Changing a nanobody's interface with an ArnR1-like protein

The target is an ArnR1-like winged helix-turn-helix domain-containing protein from Candidatus Marsarchaeota, and the sequence used may be one domain of it. The site consists of two strands, nearby loops and the start of a helix. All complexes here are models, and all binding outcomes are predictions drawn from them rather than measurements.

Target sequence: MEGKLKVTKERYRSRVSIIVDVLKAVESEDNEDQRLTHIMSKANLPYNRFSSILSDLVSKGLIAEKGSGEKKSYALTPKGKKYVQEYEKFKKLSEAFGLNI

Starting nanobody sequence: QVQLQESGGGLVQAGGSLRLSCAASERTDSFYAMGWFRQGPGKEREFAAAINLKSGRTYYADSVKGRFTISRDNDKNTVYLQMNSLKPDDTAVYYCAATRWTTQSSEVFAGFVEYWGQGTQVTVSS

Modelled complex:
């Protein structure tokens, strides 16, 4: 039996969810040569939007960077890790009340 | 290989002054930040002071603010900690620290130290 997989319009992500997706993508990186492209793909963002968010998170101290040009590395700061942790706690609480976030 | 060499530690009476130096084996402008941590007897290592080597901005723990001053000498690849009005509670091993990661607060610096010195003992007698 062949089921029909429909491609539906993607749901609009909240800004908080997008930030957490970027933070999680940074946290999972393990190859510097592919790091930016891999992080972009995991965060599901076009380059210009991704670059703006990444720069903002670095300036706000949630992400640290090292290096220059295309050889930059990225890592979560303690502040960035805490942000993800608190978001996950809130998400679990929301799900316990039957709310999706 | 990056090496950090502290000097200037010693015994000093309360109220006195001491200047620590940290010489880096590379140009200091290759780092984003350098600074000092200290570990007193029976205590955990704690942040004391840092300098952003790109902007010159300085950061201090509340316990040393107004008494300690961090500075740099680009020509000597050296960072200094001038410690004035020393108290017995300032007794500790002082460690030089450095990183190439962007660090925009003392909390971030503490989590991203890449290079440590061996430490220099400072003892403040009453």
């Amino acid at each position: 039996m062949e089921g029909k997989l429909k491609v539906t319009k993607e749901r609009y992500r909240s800004r908080v969810s997008i930030i957490v997706d970027v933070l999680k993508a940074v946290e999972s990186e393990d190859n510097e040569d592919q790091r930016l492209t891999h992080i972009m793909s995991k965060a599901n963002l076009p380059y210009n939007r991704f670059s703006s968010i990444l720069s903002d998170l670095v300036s706000k101290g949630l992400i640290a960077e090292k290096g220059s040009g295309e050889k930059k590395s990225y890592a979560l700061t303690p502040k960035g890790k805490k942000y993800v942790q608190e978001y996950e706690k809130f998400k679990k609480l929301s799900e316990a009340f039957g709310l999706n976030i | 290989q990056v090496q950090l060499q502290e000097s200037g530690g010693g015994l000093v009476q309360a109220g006195g002054s001491l200047r620590l130096s940290c010489a880096a084996s590379e140009r200091t402008d290759s780092f984003y930040a350098m600074g000092w941590f200290r570990q007193g007897p029976g205590k955990e290592r704690e942040f004391a002071a840092a300098i952003n080597l790109k902007s010159g901005r300085t950061y201090y723990a509340d316990s040393v603010k107004g008494r300690f001053t961090i500075s740099r000498d680009n020509d000597k690849n050296t960072v200094y900690l001038q410690m004035n009005s020393l108290k017995p509670d300032d007794t500790a091993v002082y460690y030089c620290a450095a990183t190439r990661w962007t660090t925009q607060s003392s909390e971030v610096f503490a989590g991203f130290v890449e290079y440590w010195g061996q430490g220099t003992q400072v003892t403040v007698s009453s």

Numbering runs sequentially along each chain, with no antibody scheme. The nanobody meets target Ala64 to Lys66 and Ser73 to Thr77 through its CDR3 loop, where all changes lie unless noted. Changed residues always belong to the binder, and the residues they touch belong to the target. The starting design is the first running best.

Step 1 puts lysine in place of Arg100, isoleucine in place of Thr102 and threonine in place of Phe112. Arg100 rests on Lys66, Thr102 hydrogen-bonds to the Glu65 backbone, and Phe112 covers Ala64, Ala75, Leu76 and Thr77. Predicted binding with these changes worsens sharply, and no reliable pose emerges. Losing the broad phenyl ring is a plausible cause, though the changes cannot be separated.

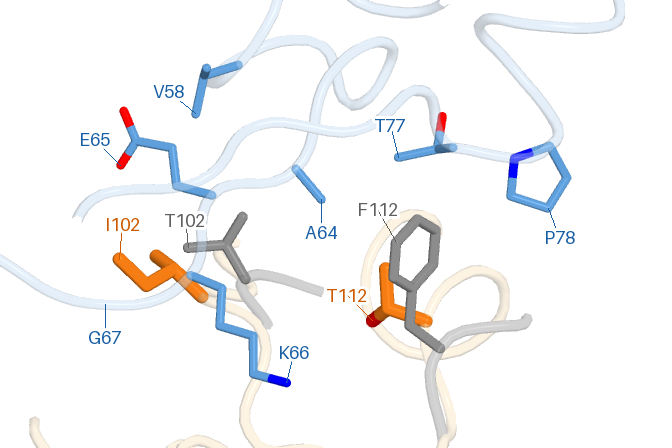
Isoleucine in place of Thr102 and threonine in place of Phe112 near target Glu65 and Thr77, with old side chains gray, new ones orange and target residues blue. Only one of the repeated predictions is pictured each time, with dashes for its possible hydrogen bonds; a bond that most other predictions lack is treated as absent in the text.

Step 2 puts glutamate in place of Arg100, which lies against Lys66. This is expected to leave the complex about as strong as before, so the running best stands. Glu100 keeps the contact and adds a salt bridge to Lys66, but the charge pairing brings no evident gain.

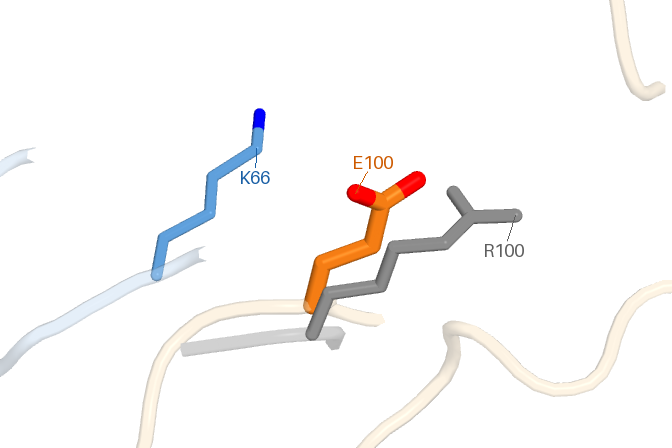
Glutamate in place of Arg100, beside target Lys66.

Step 3 puts tryptophan in place of Glu114, which forms a salt bridge with Lys66. According to the prediction, this makes the binder far worse at holding the target. The model cannot place it with confidence. A bulky neutral ring cannot replace the charge pair, which suggests that the acid matters, although crowding may contribute.

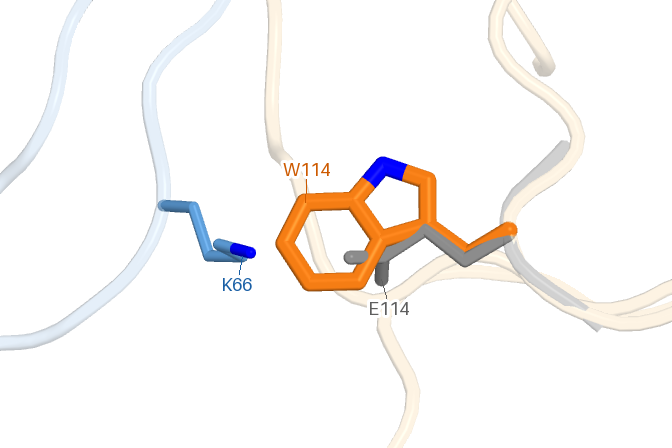
Tryptophan in place of Glu114, overlaid on the earlier pose near target Lys66.

Step 4 evaluates serine in place of Trp101, threonine in place of Val108 and glutamine in place of Glu114. Trp101 spans Ala64, Glu65, Lys66, Ser73, Tyr74 and Ala75, Val108 touches Thr77, and Glu114 pairs with Lys66. This binder is predicted to bind far more weakly than the running best, with no dependable pose. Removing either the large ring or the charge could account for that.

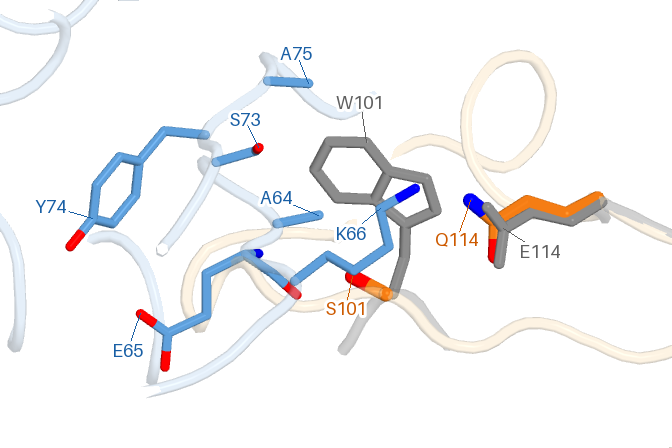
Serine in place of Trp101 and glutamine in place of Glu114, overlaid on the earlier pose by target Ala64 to Lys66 and Ser73 to Ala75.

Step 5 puts glutamine in place of Trp101, the residue lying across both strands. Set against the running best, the variant's computed binding is far inferior, and its pose is uncertain. This change stands alone, so it points to the tryptophan itself. A flexible polar side chain probably cannot cover the strands as the flat indole ring does.

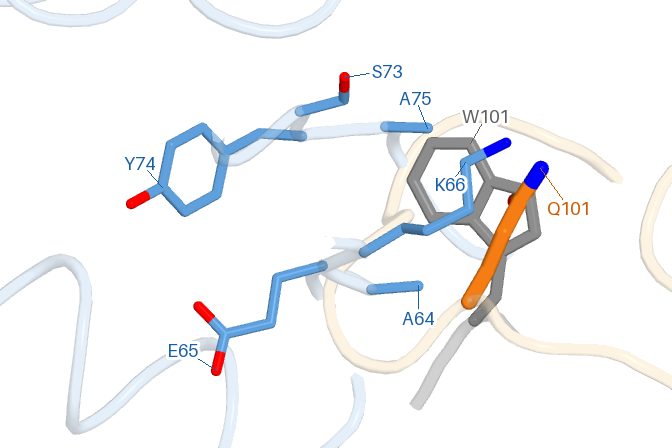
Glutamine in place of Trp101, overlaid on the earlier pose by target Ala64 to Lys66 and Ser73 to Ala75.

Step 6 puts threonine in place of Arg57, lysine in place of Thr102 and aspartate in place of Val108. Arg57, in CDR2, has no steady contact, while Thr102 bonds to Glu65 and Val108 meets Thr77. Predicted binding with these changes improves, and the variant becomes the running best. Lys102 keeps the backbone-to-backbone hydrogen bond with Glu65 and trades threonine's other bond for a salt bridge to it. Asp108 still meets Thr77, and Thr57 stays out of contact. The new charge pair may help, but no change is isolated.

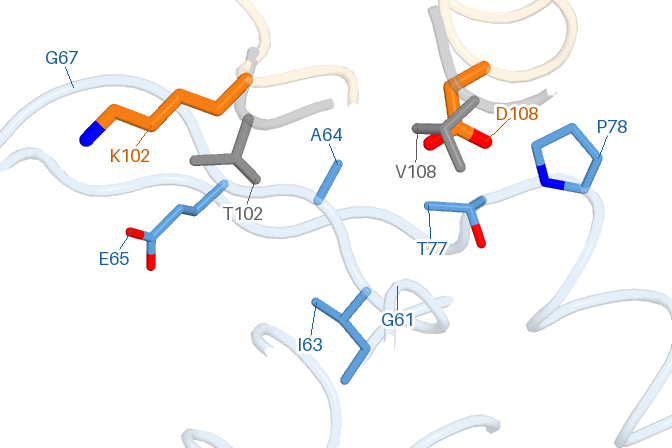
Lysine in place of Thr102 and aspartate in place of Val108, near target Glu65, Thr77 and Pro78.

Step 7 puts tyrosine in place of Arg100, tryptophan in place of Phe112 and glutamine in place of Glu114. Arg100 and Glu114 both engage Lys66, and Phe112 lies on Ala64 and Ala75 to Thr77. The set is expected to weaken the complex greatly, and it yields no trustworthy pose. The larger rings may fit poorly, and the Lys66 partner loses its charge.

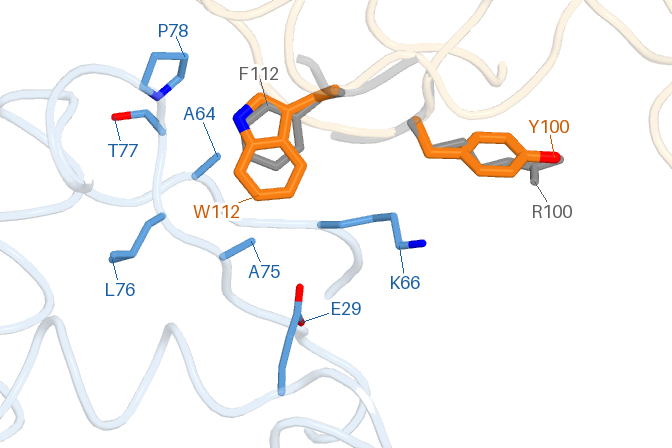
Tryptophan in place of Phe112 and tyrosine in place of Arg100, overlaid on the earlier pose near target Ala64, Lys66 and Ala75 to Pro78.

Step 8 puts tyrosine in place of Arg100, glycine in place of Glu107 and asparagine in place of Asp108. The old residues rest on Lys66, graze Pro78 and touch Thr77, respectively. According to the prediction, the binder becomes far worse at holding the target. No pose is secure enough to explain this, though glycine may loosen the loop and two acids are gone.

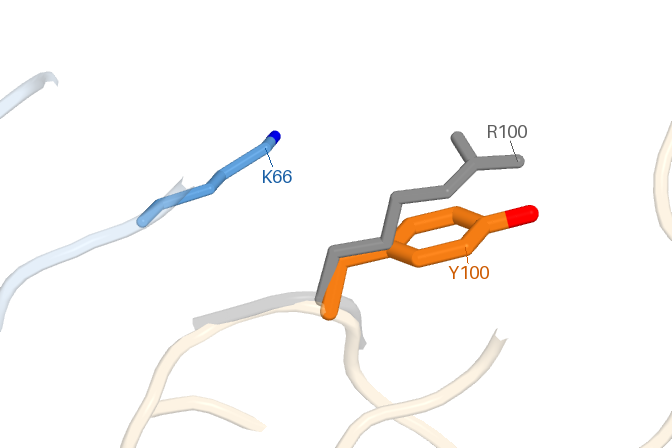
Tyrosine in place of Arg100, beside target Lys66.

Step 9 evaluates aspartate in place of Glu107, which only brushes Pro78. This binder is predicted to bind about as strongly as the running best, and the change is not kept. Asp107 brushes Pro78 just as lightly, so the length of the acid seems to matter little at this edge.

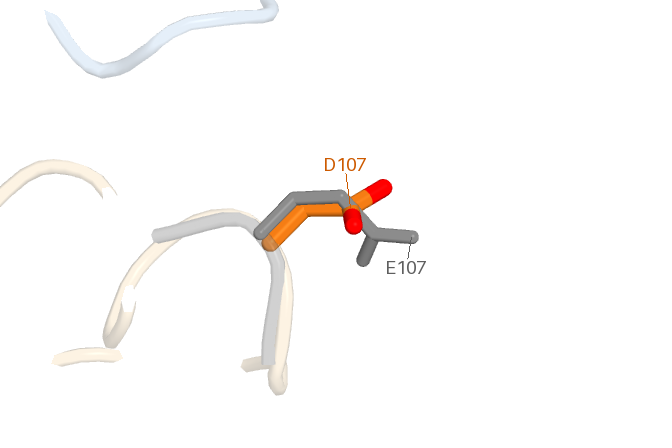
Aspartate in place of Glu107, with no target residue near enough to draw.

Step 10 puts leucine in place of Arg100, leucine in place of Trp101 and arginine in place of Gln104. Arg100 touches Lys66, Trp101 covers the strands, and Gln104 hydrogen-bonds to the Val58 backbone. Compared with the running best, modelled binding is far inferior, with no settled pose. Leucine is hydrophobic but may be too small to stand in for the indole, and the other changes could add to the loss.

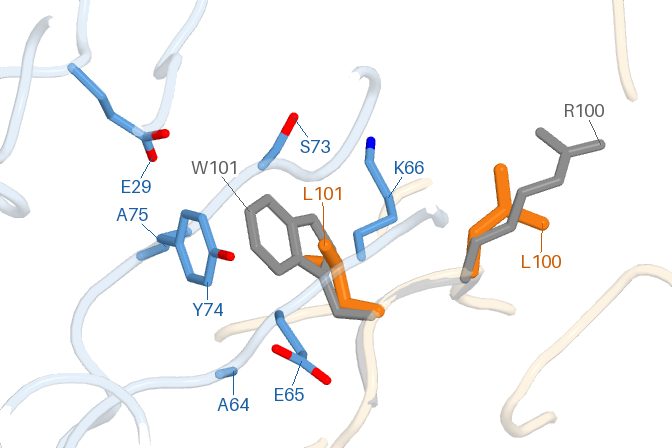
Leucine in place of both Trp101 and Arg100, overlaid on the earlier pose by target Ala64 to Lys66 and Ser73 to Ala75.

Step 11 again puts glutamate in place of Arg100, next to Lys66, now with the step 6 changes present. Predicted binding with this change improves, giving a new running best. Glu100 lies against Lys66 without a salt bridge this time, so its contacts do not explain the gain. Removing a positive charge near the lysine may help, but step 2 shows that any benefit depends on the surrounding sequence.

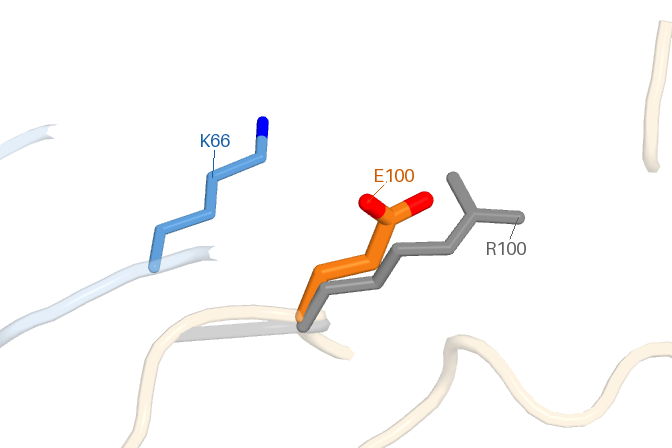
Glutamate in place of Arg100, next to target Lys66.

Step 12 puts leucine in place of Asp108, which touches Thr77. The change is expected to weaken the complex and is dropped. Leu108 still touches Thr77, but binder Gln104 loses its bond to Val58 and binder Phe112 loses contact with Leu76. The larger nonpolar side chain may shift the loop.

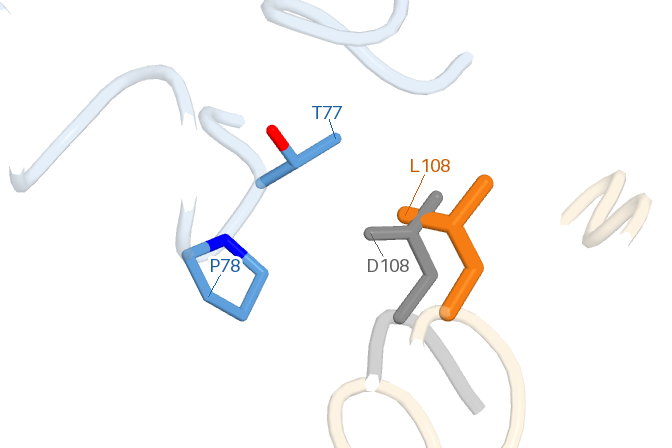
Leucine in place of Asp108, near target Thr77 and Pro78.

Step 13 puts lysine in place of Glu100, arginine in place of Asp108 and tyrosine in place of Phe112. The old residues meet Lys66, Thr77 and the patch around Ala75, respectively. According to the prediction, this makes the binder much worse at holding the target, and its position is unresolved. Two charge reversals, one beside Lys66, and a hydroxyl added to the phenyl ring are all possible causes.

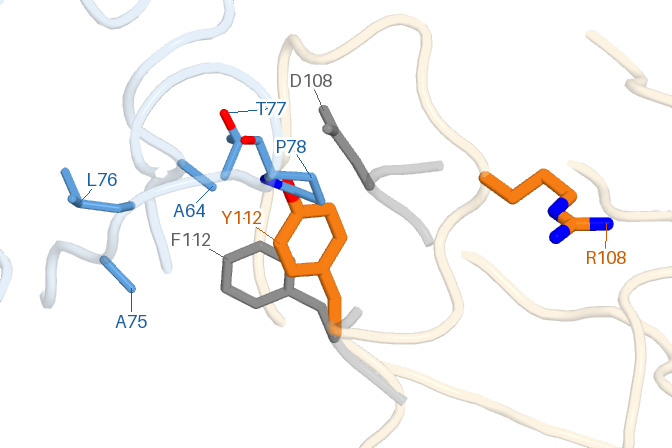
Tyrosine in place of Phe112 and arginine in place of Asp108, overlaid on the earlier pose by target Ala64 and Ala75 to Pro78.

Step 14 evaluates glutamine in place of Glu100, serine in place of Trp101 and isoleucine in place of Gln104. Glu100 rests on Lys66, Trp101 spans the strands, and Gln104 bonds to Val58. This binder is predicted to bind far more weakly than the running best and has no reliable pose. Given step 5, losing the tryptophan may be enough.

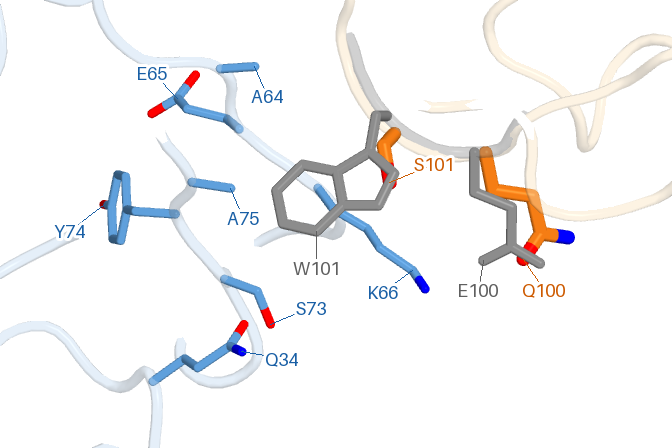
Serine in place of Trp101 and glutamine in place of Glu100, overlaid on the earlier pose by target Ala64 to Lys66 and Ser73 to Ala75.

Step 15 puts arginine in place of Glu100, tryptophan in place of Lys102 and tryptophan in place of Glu107. Glu100 touches Lys66 and Glu107 grazes Pro78, while Lys102 lies along Glu65 and hydrogen-bonds to the backbones of Glu65 and Gly67. Against the running best, computed binding is far inferior. Arg100 still touches Lys66, and Trp107 makes no steady contact. Trp102 keeps the Glu65 backbone bond but leans on Val58, giving up its other contacts with Glu65 and Gly67. Binder Gln104 loses its Val58 bond and settles against Ser59. This rearrangement and the reversal of step 11 probably share the cost.

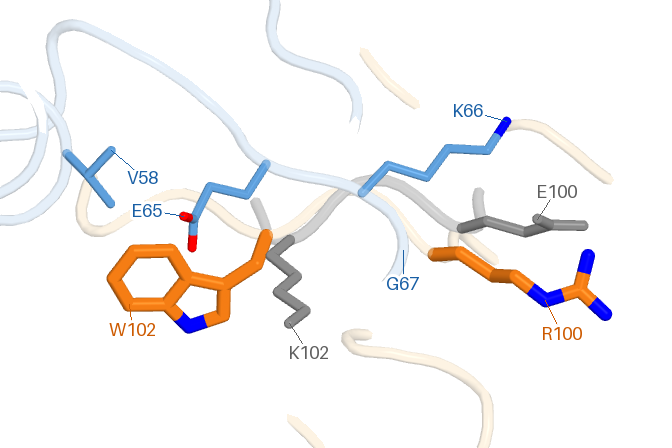
Tryptophan in place of Lys102 and arginine in place of Glu100, near target Val58 and Glu65 to Gly67.

Step 16 puts serine in place of Glu100, threonine in place of Lys102 and valine in place of Phe112. Glu100 meets Lys66, Lys102 meets Glu65 and Gly67, and Phe112 covers Ala64 and Ala75 to Thr77. Predicted binding with these changes worsens greatly, leaving no convincing pose. Every side chain shrinks, and valine in particular seems unlikely to cover the phenylalanine's patch.

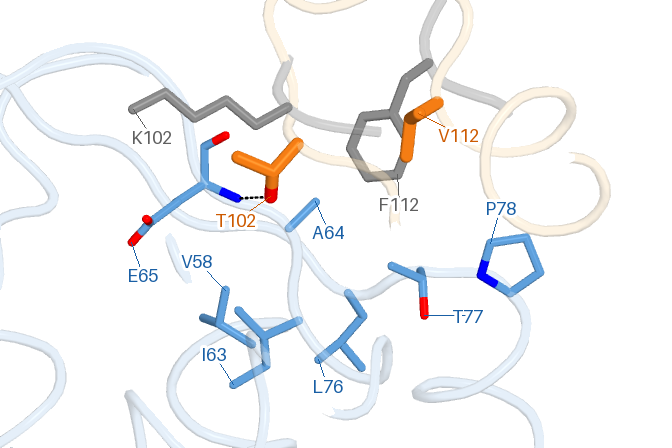
Threonine in place of Lys102 and valine in place of Phe112, near target Ala64, Glu65, Leu76 and Thr77.

Step 17 puts leucine in place of Thr58, asparagine in place of Gln104 and alanine in place of Gly111. Neither binder Thr58, in CDR2, nor Gly111 has a steady contact, and Gln104 bonds to the backbone of target Val58. The set is expected to strengthen the complex, and it becomes the running best. Leu58 and Asn104 make no steady contact, so the Val58 bond appears dispensable. Ala111 now rests on Pro78, and binder Glu107 also sits against that proline. The added methyl may fill a gap or stiffen the loop, though its share of the gain is unknown.

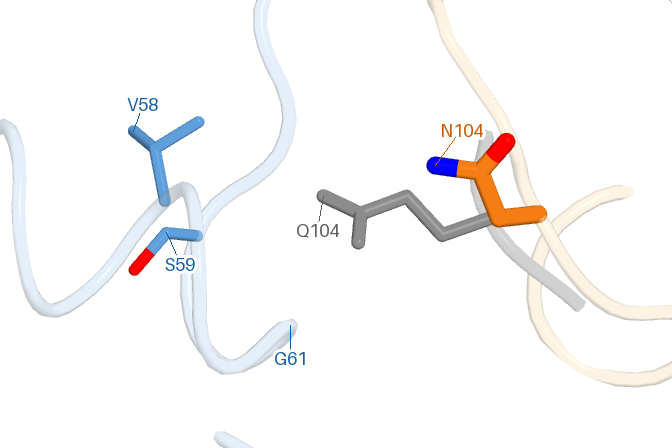
Asparagine in place of Gln104, near target Val58, Ser59 and Gly61.

Step 18 puts glutamate in place of Asp108, leucine in place of Ala111 and isoleucine in place of Phe112. The old residues touch Thr77, Pro78 and the patch around Ala75, respectively. According to the prediction, the binder becomes far worse at holding the target, with no clear pose. Two longer side chains may crowd this corner just as the flat ring is removed.

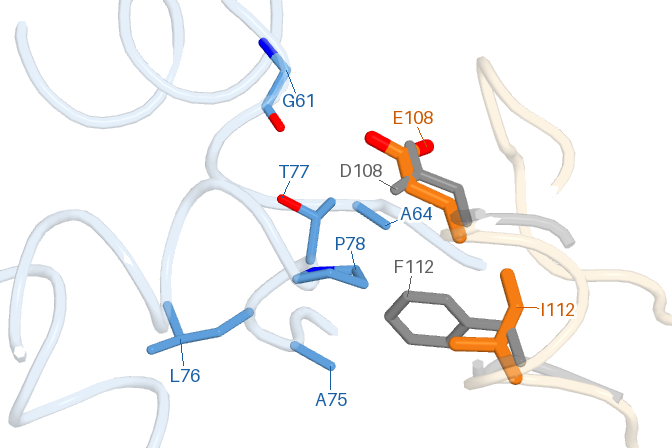
Isoleucine in place of Phe112 and glutamate in place of Asp108, overlaid on the earlier pose by target Ala64 and Ala75 to Pro78.

Step 19 evaluates tyrosine in place of Glu100, leucine in place of Trp101 and aspartate in place of Glu107. The old residues lie on Lys66, the two strands and Pro78, respectively. This binder is predicted to bind far more weakly than the running best and cannot be placed reliably. Aspartate at 107 was tolerated in step 9, so suspicion falls on the other changes, especially the lost indole.

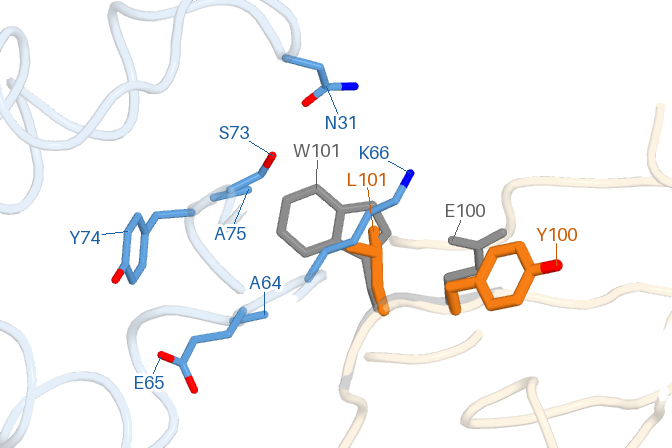
Leucine in place of Trp101 and tyrosine in place of Glu100, overlaid on the earlier pose by target Ala64 to Lys66 and Ser73 to Ala75.

The overall best is the step 17 design, which carries Thr57, Leu58, Glu100, Lys102, Asn104, Asp108 and Ala111. It is predicted to bind far better than the start, and its interface is modelled with confidence.

Final nanobody sequence: QVQLQESGGGLVQAGGSLRLSCAASERTDSFYAMGWFRQGPGKEREFAAAINLKSGTLYYADSVKGRFTISRDNDKNTVYLQMNSLKPDDTAVYYCAATEWKTNSSEDFAAFVEYWGQGTQVTVSS

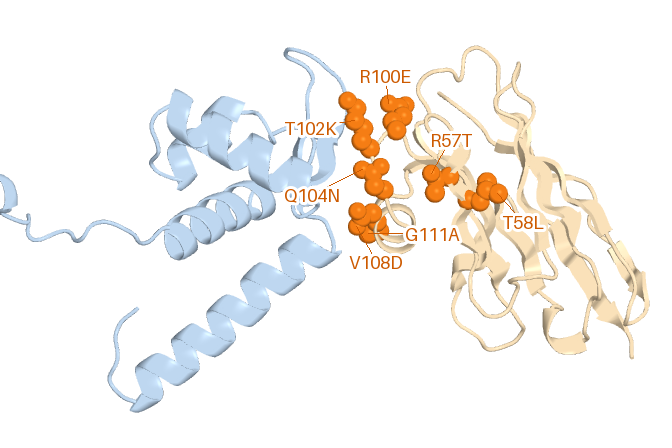
The whole final complex, with the target pale blue, the binder pale orange and side chains that differ from the start shown as orange spheres.

The predictions favor a CDR3 with two aromatic anchors: Trp101 across the target's strands, and Phe112 on target Ala64 and Ala75 to Thr77. Every variant replacing either fares far worse, although only the tryptophan is tested alone. Around target Lys66, they favor Glu114 for its salt bridge and glutamate at 100, whose benefit depends on context. Binder position 102 keeps a backbone hydrogen bond to target Glu65 and carries lysine in the best design, where its salt bridge no longer appears. Near target Thr77 and Pro78, the preferred design has compact side chains, Asp108 and Ala111, with an acid at 107.

The predictions argue against shrinking the anchors, putting tryptophan at 114 or putting leucine at 108. With less certainty, because the changes come in groups, they also argue against altering the ring at 112, restoring a positive charge at 100, and adding bulky side chains at 102, 107 or 111.